# Side-chain swaps in a minibinder against a CsgH-like protein

The target is a CsgH-like domain-containing protein from Burkholderia.

Target sequence: MVGIHDLNAYFDIAASAGGVNIVPHVQAAAPVDVSYSLRITKTGGAGSASLTRSGESRLAGGEDRPLATMRLSVDSGDICKATLVLHVNGEHAEYSVDCNPQRASN

Starting binder sequence: MKGLRVTFEAEPEVRRYFEQFSNEELDRIFRALFAQPGIDDFDLPEGEEEVVELAMPDEDGRIVHMTFTFTPDPDAEIVFQ

The predicted pose of the binder on its target:
């Protein structure tokens, strides 16, 4: 039985004109059905926004799949967080990353 | 938003304000609201759902909360809740 440990995930975060492109990727070692929830939150002086994309996907063994392409504007003072939760056969894993590439060096 | 069912949730006062507009007008207004945080049109495959939550100050500085739920539906119109 394929479990959550047969999956891996990472984010491709790229700066764009005035914003950021966020592409979560899921890698599967064997064929598997996954449920996912992707949440991106931005908090800043102009207000806040939250985007949540959810769905189910059938992955082939050895596949590296981009789940979504999300774009937001960000300023250097904004806090941006991307969180991906994957579910397989009653198990789950969470992956998080800072998605503001314009932040001052920390 | 072509090909998407849009469910809009907000406080009753905010909801009533938007209910006066046609679907074409709402499409323009909502696109303008999403443009502020840089949210572009969605390519949302069948079987997926996207939720956008906005918390924005109004002209009096009060925070207005709006929630949009998008699901694929080629014949869908905007729905208020």
């Amino acid at each position: 039985m394929v479990g959550i440990h047969d999956l891996n995930a990472y984010f491709d975060i790229a700066a764009s004109a005035g914003g950021v492109n966020i592409v979560p990727h899921v890698q599967a070692a064997a064929p598997v059905d996954v449920s996912y929830s992707l949440r991106i939150t931005k908090t800043g002086g102009a207000g806040s926004a939250s985007l949540t994309r959810s769905g189910e996907s059938r992955l082939a063994g050895g596949e590296d799949r981009p789940l979504a392409t999300m774009r937001l504007s960000v300023d250097s003072g904004d806090i941006c967080k991307a969180t991906l939760v994957l579910h397989v056969n009653g198990e789950h894993a969470e992956y998080s990353v800072d998605c503001n590439p314009q932040r001052a060096s920390n | 938003m072509k090909g998407l069912r849009v469910t809009f949730e907000a406080e009753p006062e905010v909801r009533r304000y938007f209910e006066q507009f046609s679907n074409e007008e709402l499409d323009r207004i909502f696109r303008a609201l999403f443009a502020q945080p840089g949210i572009d049109d969605f390519d949302l495959p069948e079987g997926e759902e996207e939720v956008v939550e906005l918390a924005m100050p109004d002209e009096d500085g009060r925070i207005v909360h709006m929630t949009f739920t998008f699901t694929p539906d080629p014949d869908a119109e905007i729905v208020f809740q």

All structures and binding effects here are predicted by computation, not measured in a laboratory.

## Variant 1: E49K

E49, in the binder's second strand, makes a backbone hydrogen bond with target S54. Should E49K be avoided?

Prediction: Not necessarily; it is computed to be neutral. K49 keeps the bond, which probably explains why reversing the charge is tolerated. Target R53 loses its salt bridge with binder E48 and gains a backbone hydrogen bond with binder D43. The starting sequence remains the working design.

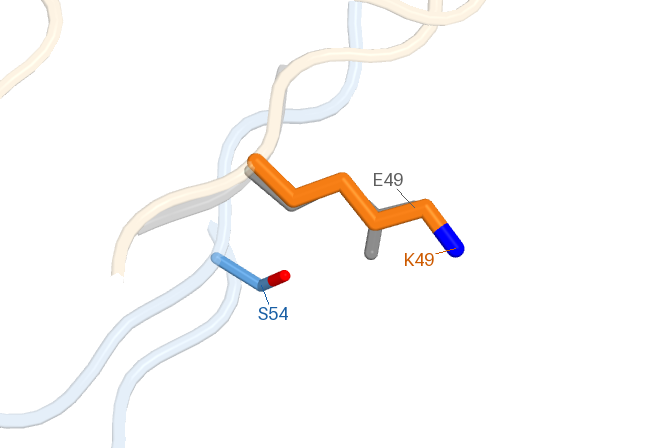
E49K beside target S54, with the old side chain gray, the new one orange and the target blue. These views use one predicted model apiece and draw its polar contacts as dashes; some don't hold up in repeat predictions, and the text doesn't count them.

## Variant 2: E48D

Binder loop residue E48 lies against target Y36, hydrogen-bonds to it and forms a salt bridge with target R53. How would E48D change the binder's engagement with the target?

Prediction: Modelled engagement is about the same, and the swap is not kept. The shorter D48 retains only the hydrogen bond, while binder D43 gains a backbone bond with R53. The lost contacts seem dispensable.

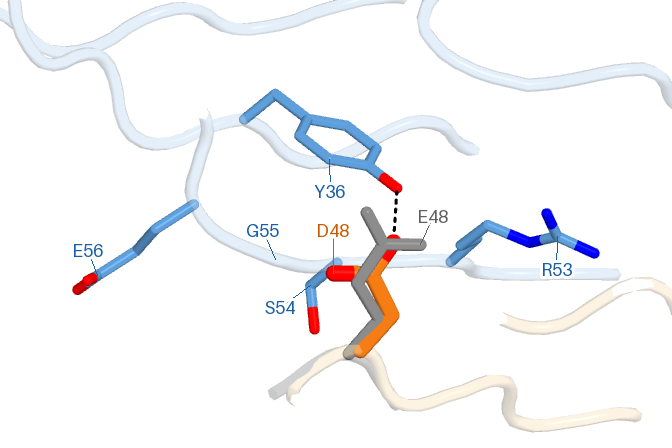
E48D with target Y36, R53, S54, G55 and E56.

## Variant 3: M1L

M1, at the binder's N-terminus, has no lasting contact with the target. Does M1L undermine what the working design already does well?

Prediction: No, it is expected to keep pace. L1 makes no lasting contact either, which likely explains the tie. M1 stays.

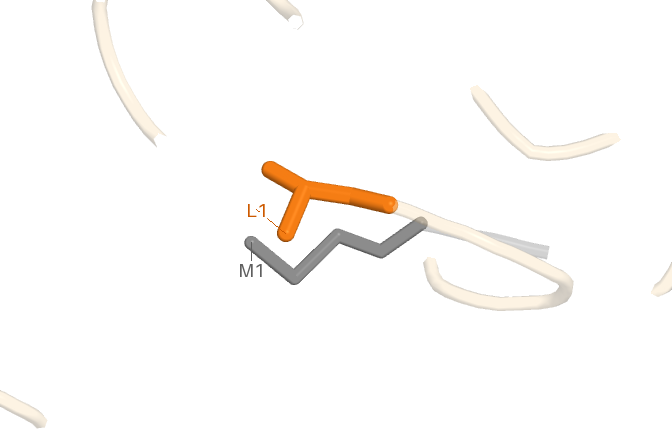
M1L, with no target residue near enough to draw.

## Variant 4: Q36L, G47S, E53Y

Q36, in the binder's second helix, makes a backbone hydrogen bond with target S73, and loop residue G47 grazes target S54, G55 and E56. Binder strand residue E53 pairs its backbone with target S50 and forms a salt bridge with target R39. Is binding diminished in the Q36L, G47S, E53Y variant?

Prediction: Yes, computed binding is diminished, and the swaps are dropped. L36 loses the S73 bond and only brushes target A46, S47 has no steady contact, and Y53 keeps just the backbone pairing. The lost polar contacts may be responsible, but no single swap can be blamed.

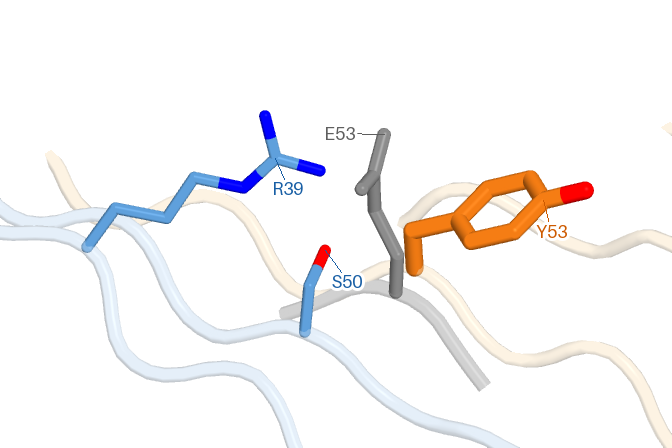
E53Y with target R39 and S50.

## Variant 5: V52H

Binder strand residue V52 lightly touches target S50 and L51. Should V52H be avoided?

Prediction: Yes, predicted binding drops, so V52 stays. Binder H52 and E50 now press on L51, and the D43 bond to target R53 appears. However, binder I39 comes off L51, and binder P37 loses its packing on target A49 and its backbone pairing with target S73. The larger, polar ring probably crowds out the neighbouring helix end and loop.

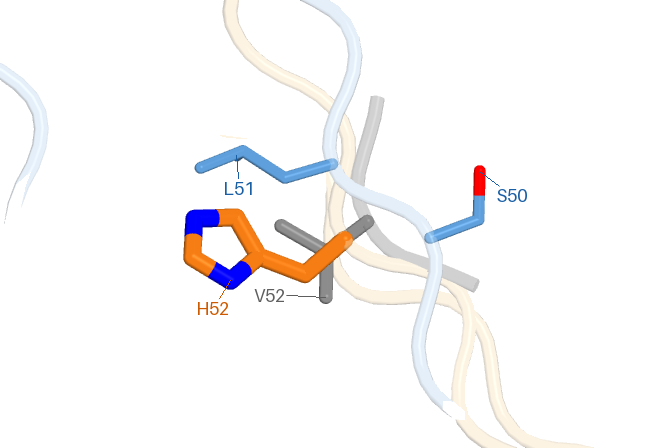
V52H with target S50 and L51.

## Variant 6: A55Y

Binder strand residue A55 pairs its backbone with target S48. How would A55Y change engagement?

Prediction: It leaves modelled engagement essentially unchanged and is not adopted. Y55 keeps the pairing, suggesting there is room for a large side chain. Binder E53 loses its salt bridge with target R39 at no apparent cost.

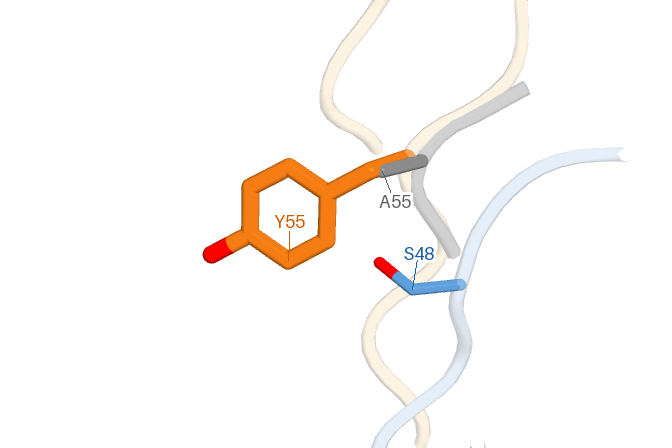
A55Y with target S48.

## Variant 7: V51T, V52H, A55Y

In the binder's strand, V51 and A55 pair with the backbone of target T52 and S48, while V52 grazes target S50 and L51. Do V51T, V52H and A55Y together undermine the working design?

Prediction: Yes, they undermine predicted binding and are discarded. Both pairings survive, but H52 again settles on L51 as binder I39 and P37 lose their packing. V52H is the likely cause, since it does similar harm alone.

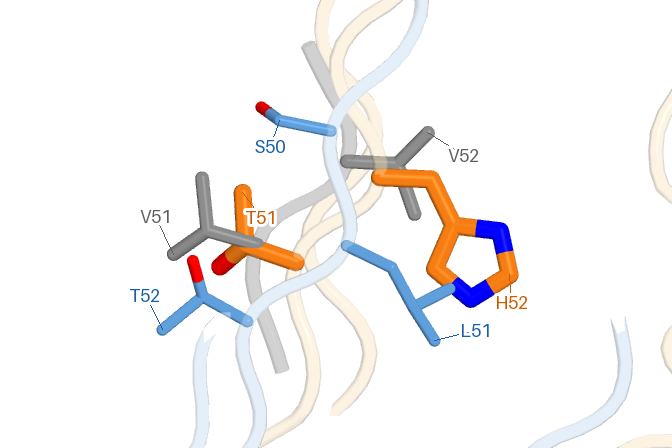
V51T and V52H with target S50, L51 and T52.

## Variant 8: F42I

Binder loop residue F42 makes no consistent target contact. Is binding diminished in the F42I variant?

Prediction: No; computed binding is enhanced, and F42I joins the working design. I42 makes no consistent contact either. Binder D43 gains its backbone bond with target R53, but that also occurs in neutral and poorer variants, so the contacts do not explain the gain.

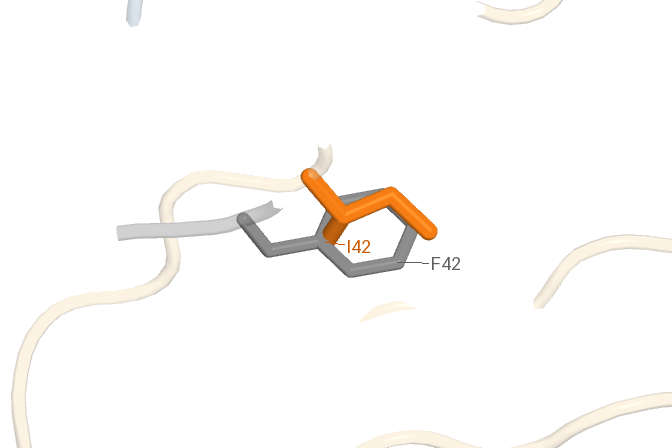
F42I, with no target residue within drawing range.

## Variant 9: Q36S, E50Q, A55P

Binder Q36 now only brushes target A46. In the strand, E50 forms a salt bridge with target R53, and A55 pairs with target S48. Should the combination of Q36S, E50Q and A55P be avoided?

Prediction: Yes, predicted binding drops sharply, and none is kept. No reliable bound arrangement emerges. Proline lacks a backbone NH and may disrupt strand pairing, while glutamine cannot form the salt bridge, but these effects are not separated.

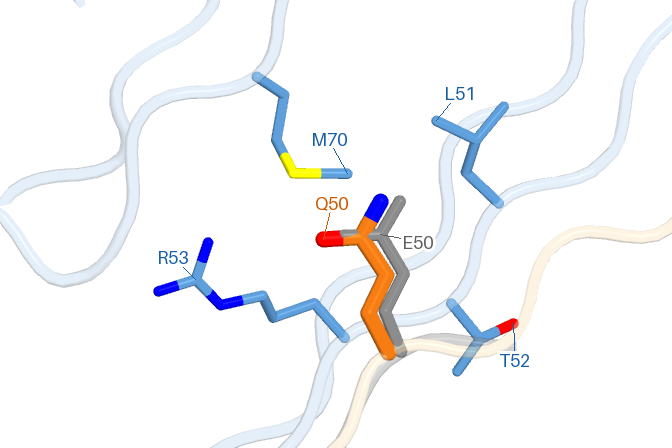
E50Q with target L51, T52, R53 and M70.

## Variant 10: E50D, V51R, E53S

Binder E50 and E53 form salt bridges with target R53 and R39, respectively, while V51 and E53 pair with the backbone of target T52 and S50. How would E50D, V51R and E53S change engagement?

Prediction: They greatly weaken modelled engagement and are set aside. The pairings persist, and D50 lies against R53 with the salt bridge intact. The R39 bridge disappears, and binder L44 comes off R53. Trading negative for positive charge near target arginines may hurt, though each swap's share is unknown.

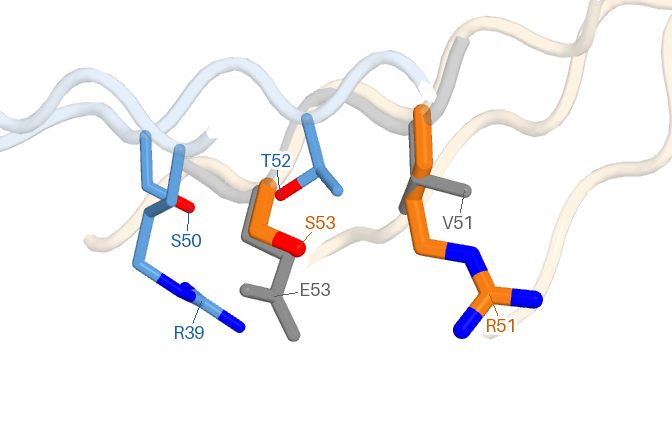
E53S and V51R with target R39, S50 and T52.

## Variant 11: P37F

P37, in the binder's second helix, rests on target A49 and makes a backbone hydrogen bond with target K42. Does P37F undermine what the working design does well?

Prediction: No, it is predicted to build on it, and P37F is carried forward. F37 keeps both contacts and also covers target A46, G47 and S48. These small residues probably leave an open surface that suits a broad aromatic ring.

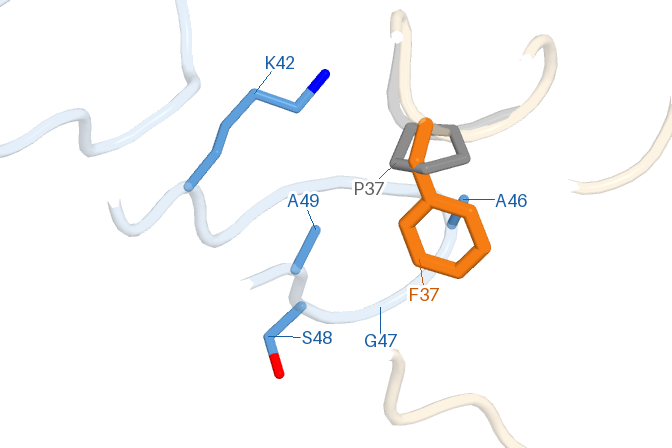
P37F with target K42, A46, G47, S48 and A49.

## Variant 12: D40H, P45D, E53Q

In the binder's loop, D40 currently has no stable contact and P45 grazes target R53. Binder E53 now makes only its backbone pairing with target S50. Is binding diminished in the D40H, P45D, E53Q variant?

Prediction: No; expected binding is enhanced, and all three enter the working design. H40 hydrogen-bonds to target S73, D45 has no stable contact, and Q53 keeps the pairing. The histidine bond is a plausible contributor, but it is not tested alone.

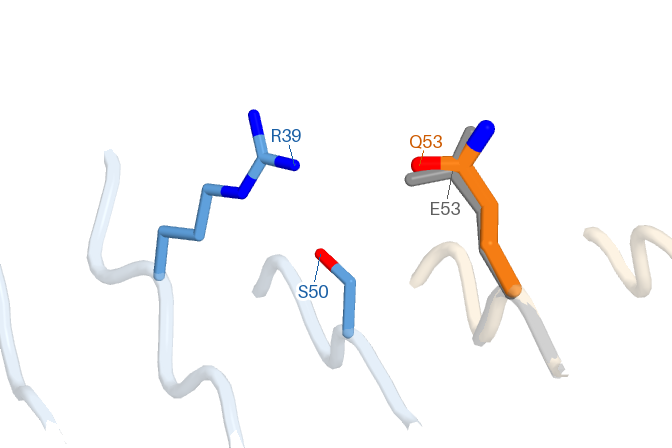
E53Q with target R39 and S50.

## Variant 13: V51Q

Binder V51 pairs its backbone with target T52. Should V51Q be avoided?

Prediction: Not necessarily; the modelled effect is neutral, and V51 stays. Q51 makes the same pairing, suggesting that this strand position contributes mainly through its backbone.

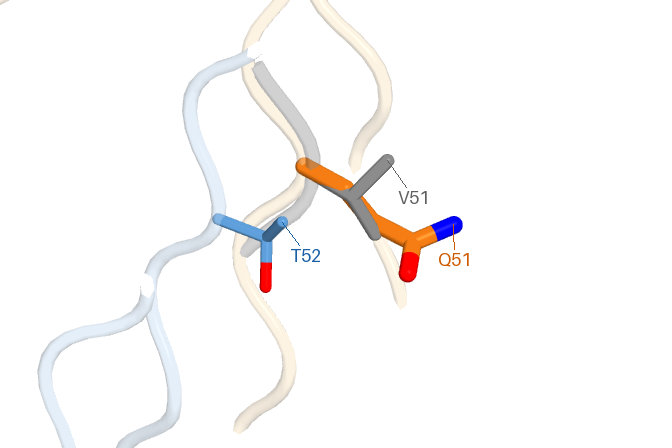
V51Q with target T52.

## Variant 14: I39A

Binder loop residue I39 sits against target L51. How would I39A change engagement?

Prediction: It weakens computed engagement severely, so I39 is retained. A39 scarcely reaches target L51 and R71. Backbone bonding with target S73 shifts from binder G38 to F37, which loses its contacts with target K42 and A46. Isoleucine's hydrophobic bulk probably both covers L51 and holds the loop in position.

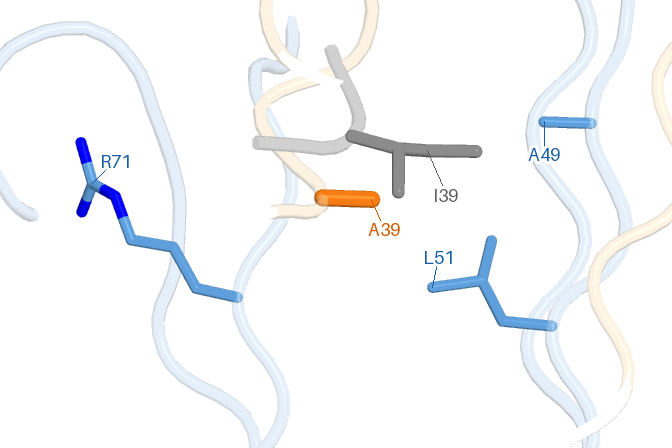
I39A with target A49, L51 and R71.

## Variant 15: F37H, H40L, L44Q

Binder F37 covers target A46 through A49 and makes a backbone bond with target K42. In the binder's loop, H40 bonds to target S73 and L44 leans on target R53. Do F37H, H40L and L44Q undermine the working design?

Prediction: Yes, they badly undermine predicted binding and are rejected. H37 keeps the old contacts except target S48, L40 loses the hydrogen bond and merely grazes target R71, and Q44 has no lasting contact. The losses may add up, but none is isolated.

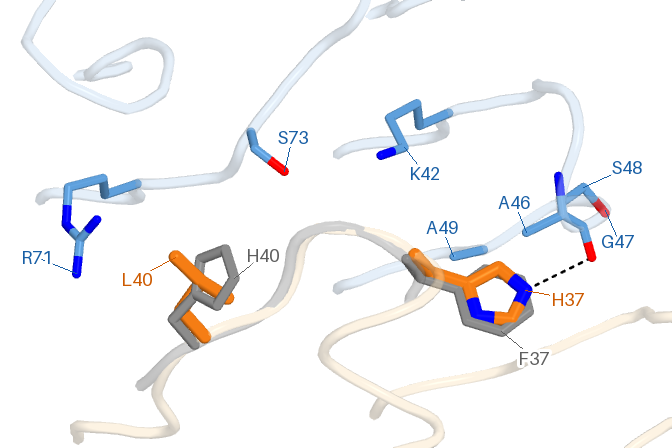
F37H and H40L with target K42, A46, G47, S48, A49, R71 and S73.

## Variant 16: E50Y

Binder strand residue E50 lies against target R53 and M70 and forms a salt bridge with R53. Is binding diminished in the E50Y variant?

Prediction: No, modelled binding is about the same, and E50 stays. Y50 gives up the bridge but packs against target L51, R53 and M70. Binder D43 and D45 gain salt bridges with target R71 and R53, respectively, binder E48 settles on target S54, and binder L44 leaves R53. Gains and losses appear to cancel.

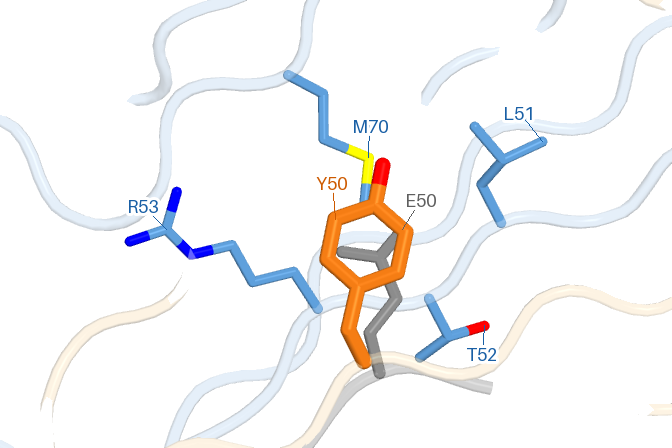
E50Y with target L51, T52, R53 and M70.

## What the predictions favor

The best design carries P37F, D40H, F42I, P45D and E53Q. It is predicted to bind far better than the starting design, with a confidently modelled interface.

Final binder sequence: MKGLRVTFEAEPEVRRYFEQFSNEELDRIFRALFAQFGIHDIDLDEGEEEVVQLAMPDEDGRIVHMTFTFTPDPDAEIVFQ

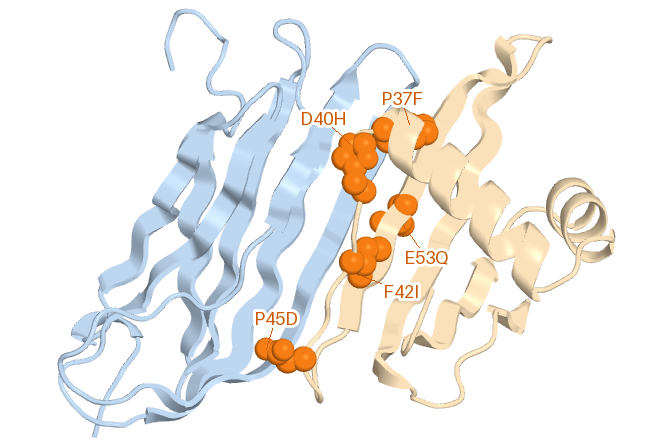
The final complex, with the target pale blue, the binder pale orange and the changed side chains as orange spheres.

The predictions favor a binder strand whose positions 49, 51, 53 and 55 pair with the backbone of target S54, T52, S50 and S48. Side chains here have some freedom: K49, Q51 and Y55 are each tolerated, and position 53 need not be acidic.

Beside the strand, they favor hydrophobic packing, most clearly an aromatic ring at binder position 37 over target A46 through A49 and a bulky aliphatic residue at 39 on target L51. The best design also places L54 on target A49, L44 on target R53 and a hydrogen-bonding H40 at target S73, though their individual worth is untested. Binder position 48 accepts either acid for bonding to target Y36, position 50 accepts glutamate or tyrosine, and position 42 prefers isoleucine to phenylalanine for unclear reasons.

The predictions disfavor shrinking binder I39 to alanine or putting histidine at 52. Proline at 55, arginine at 51 and polar replacements for F37 and L44 also merit caution, although each appears only alongside other swaps.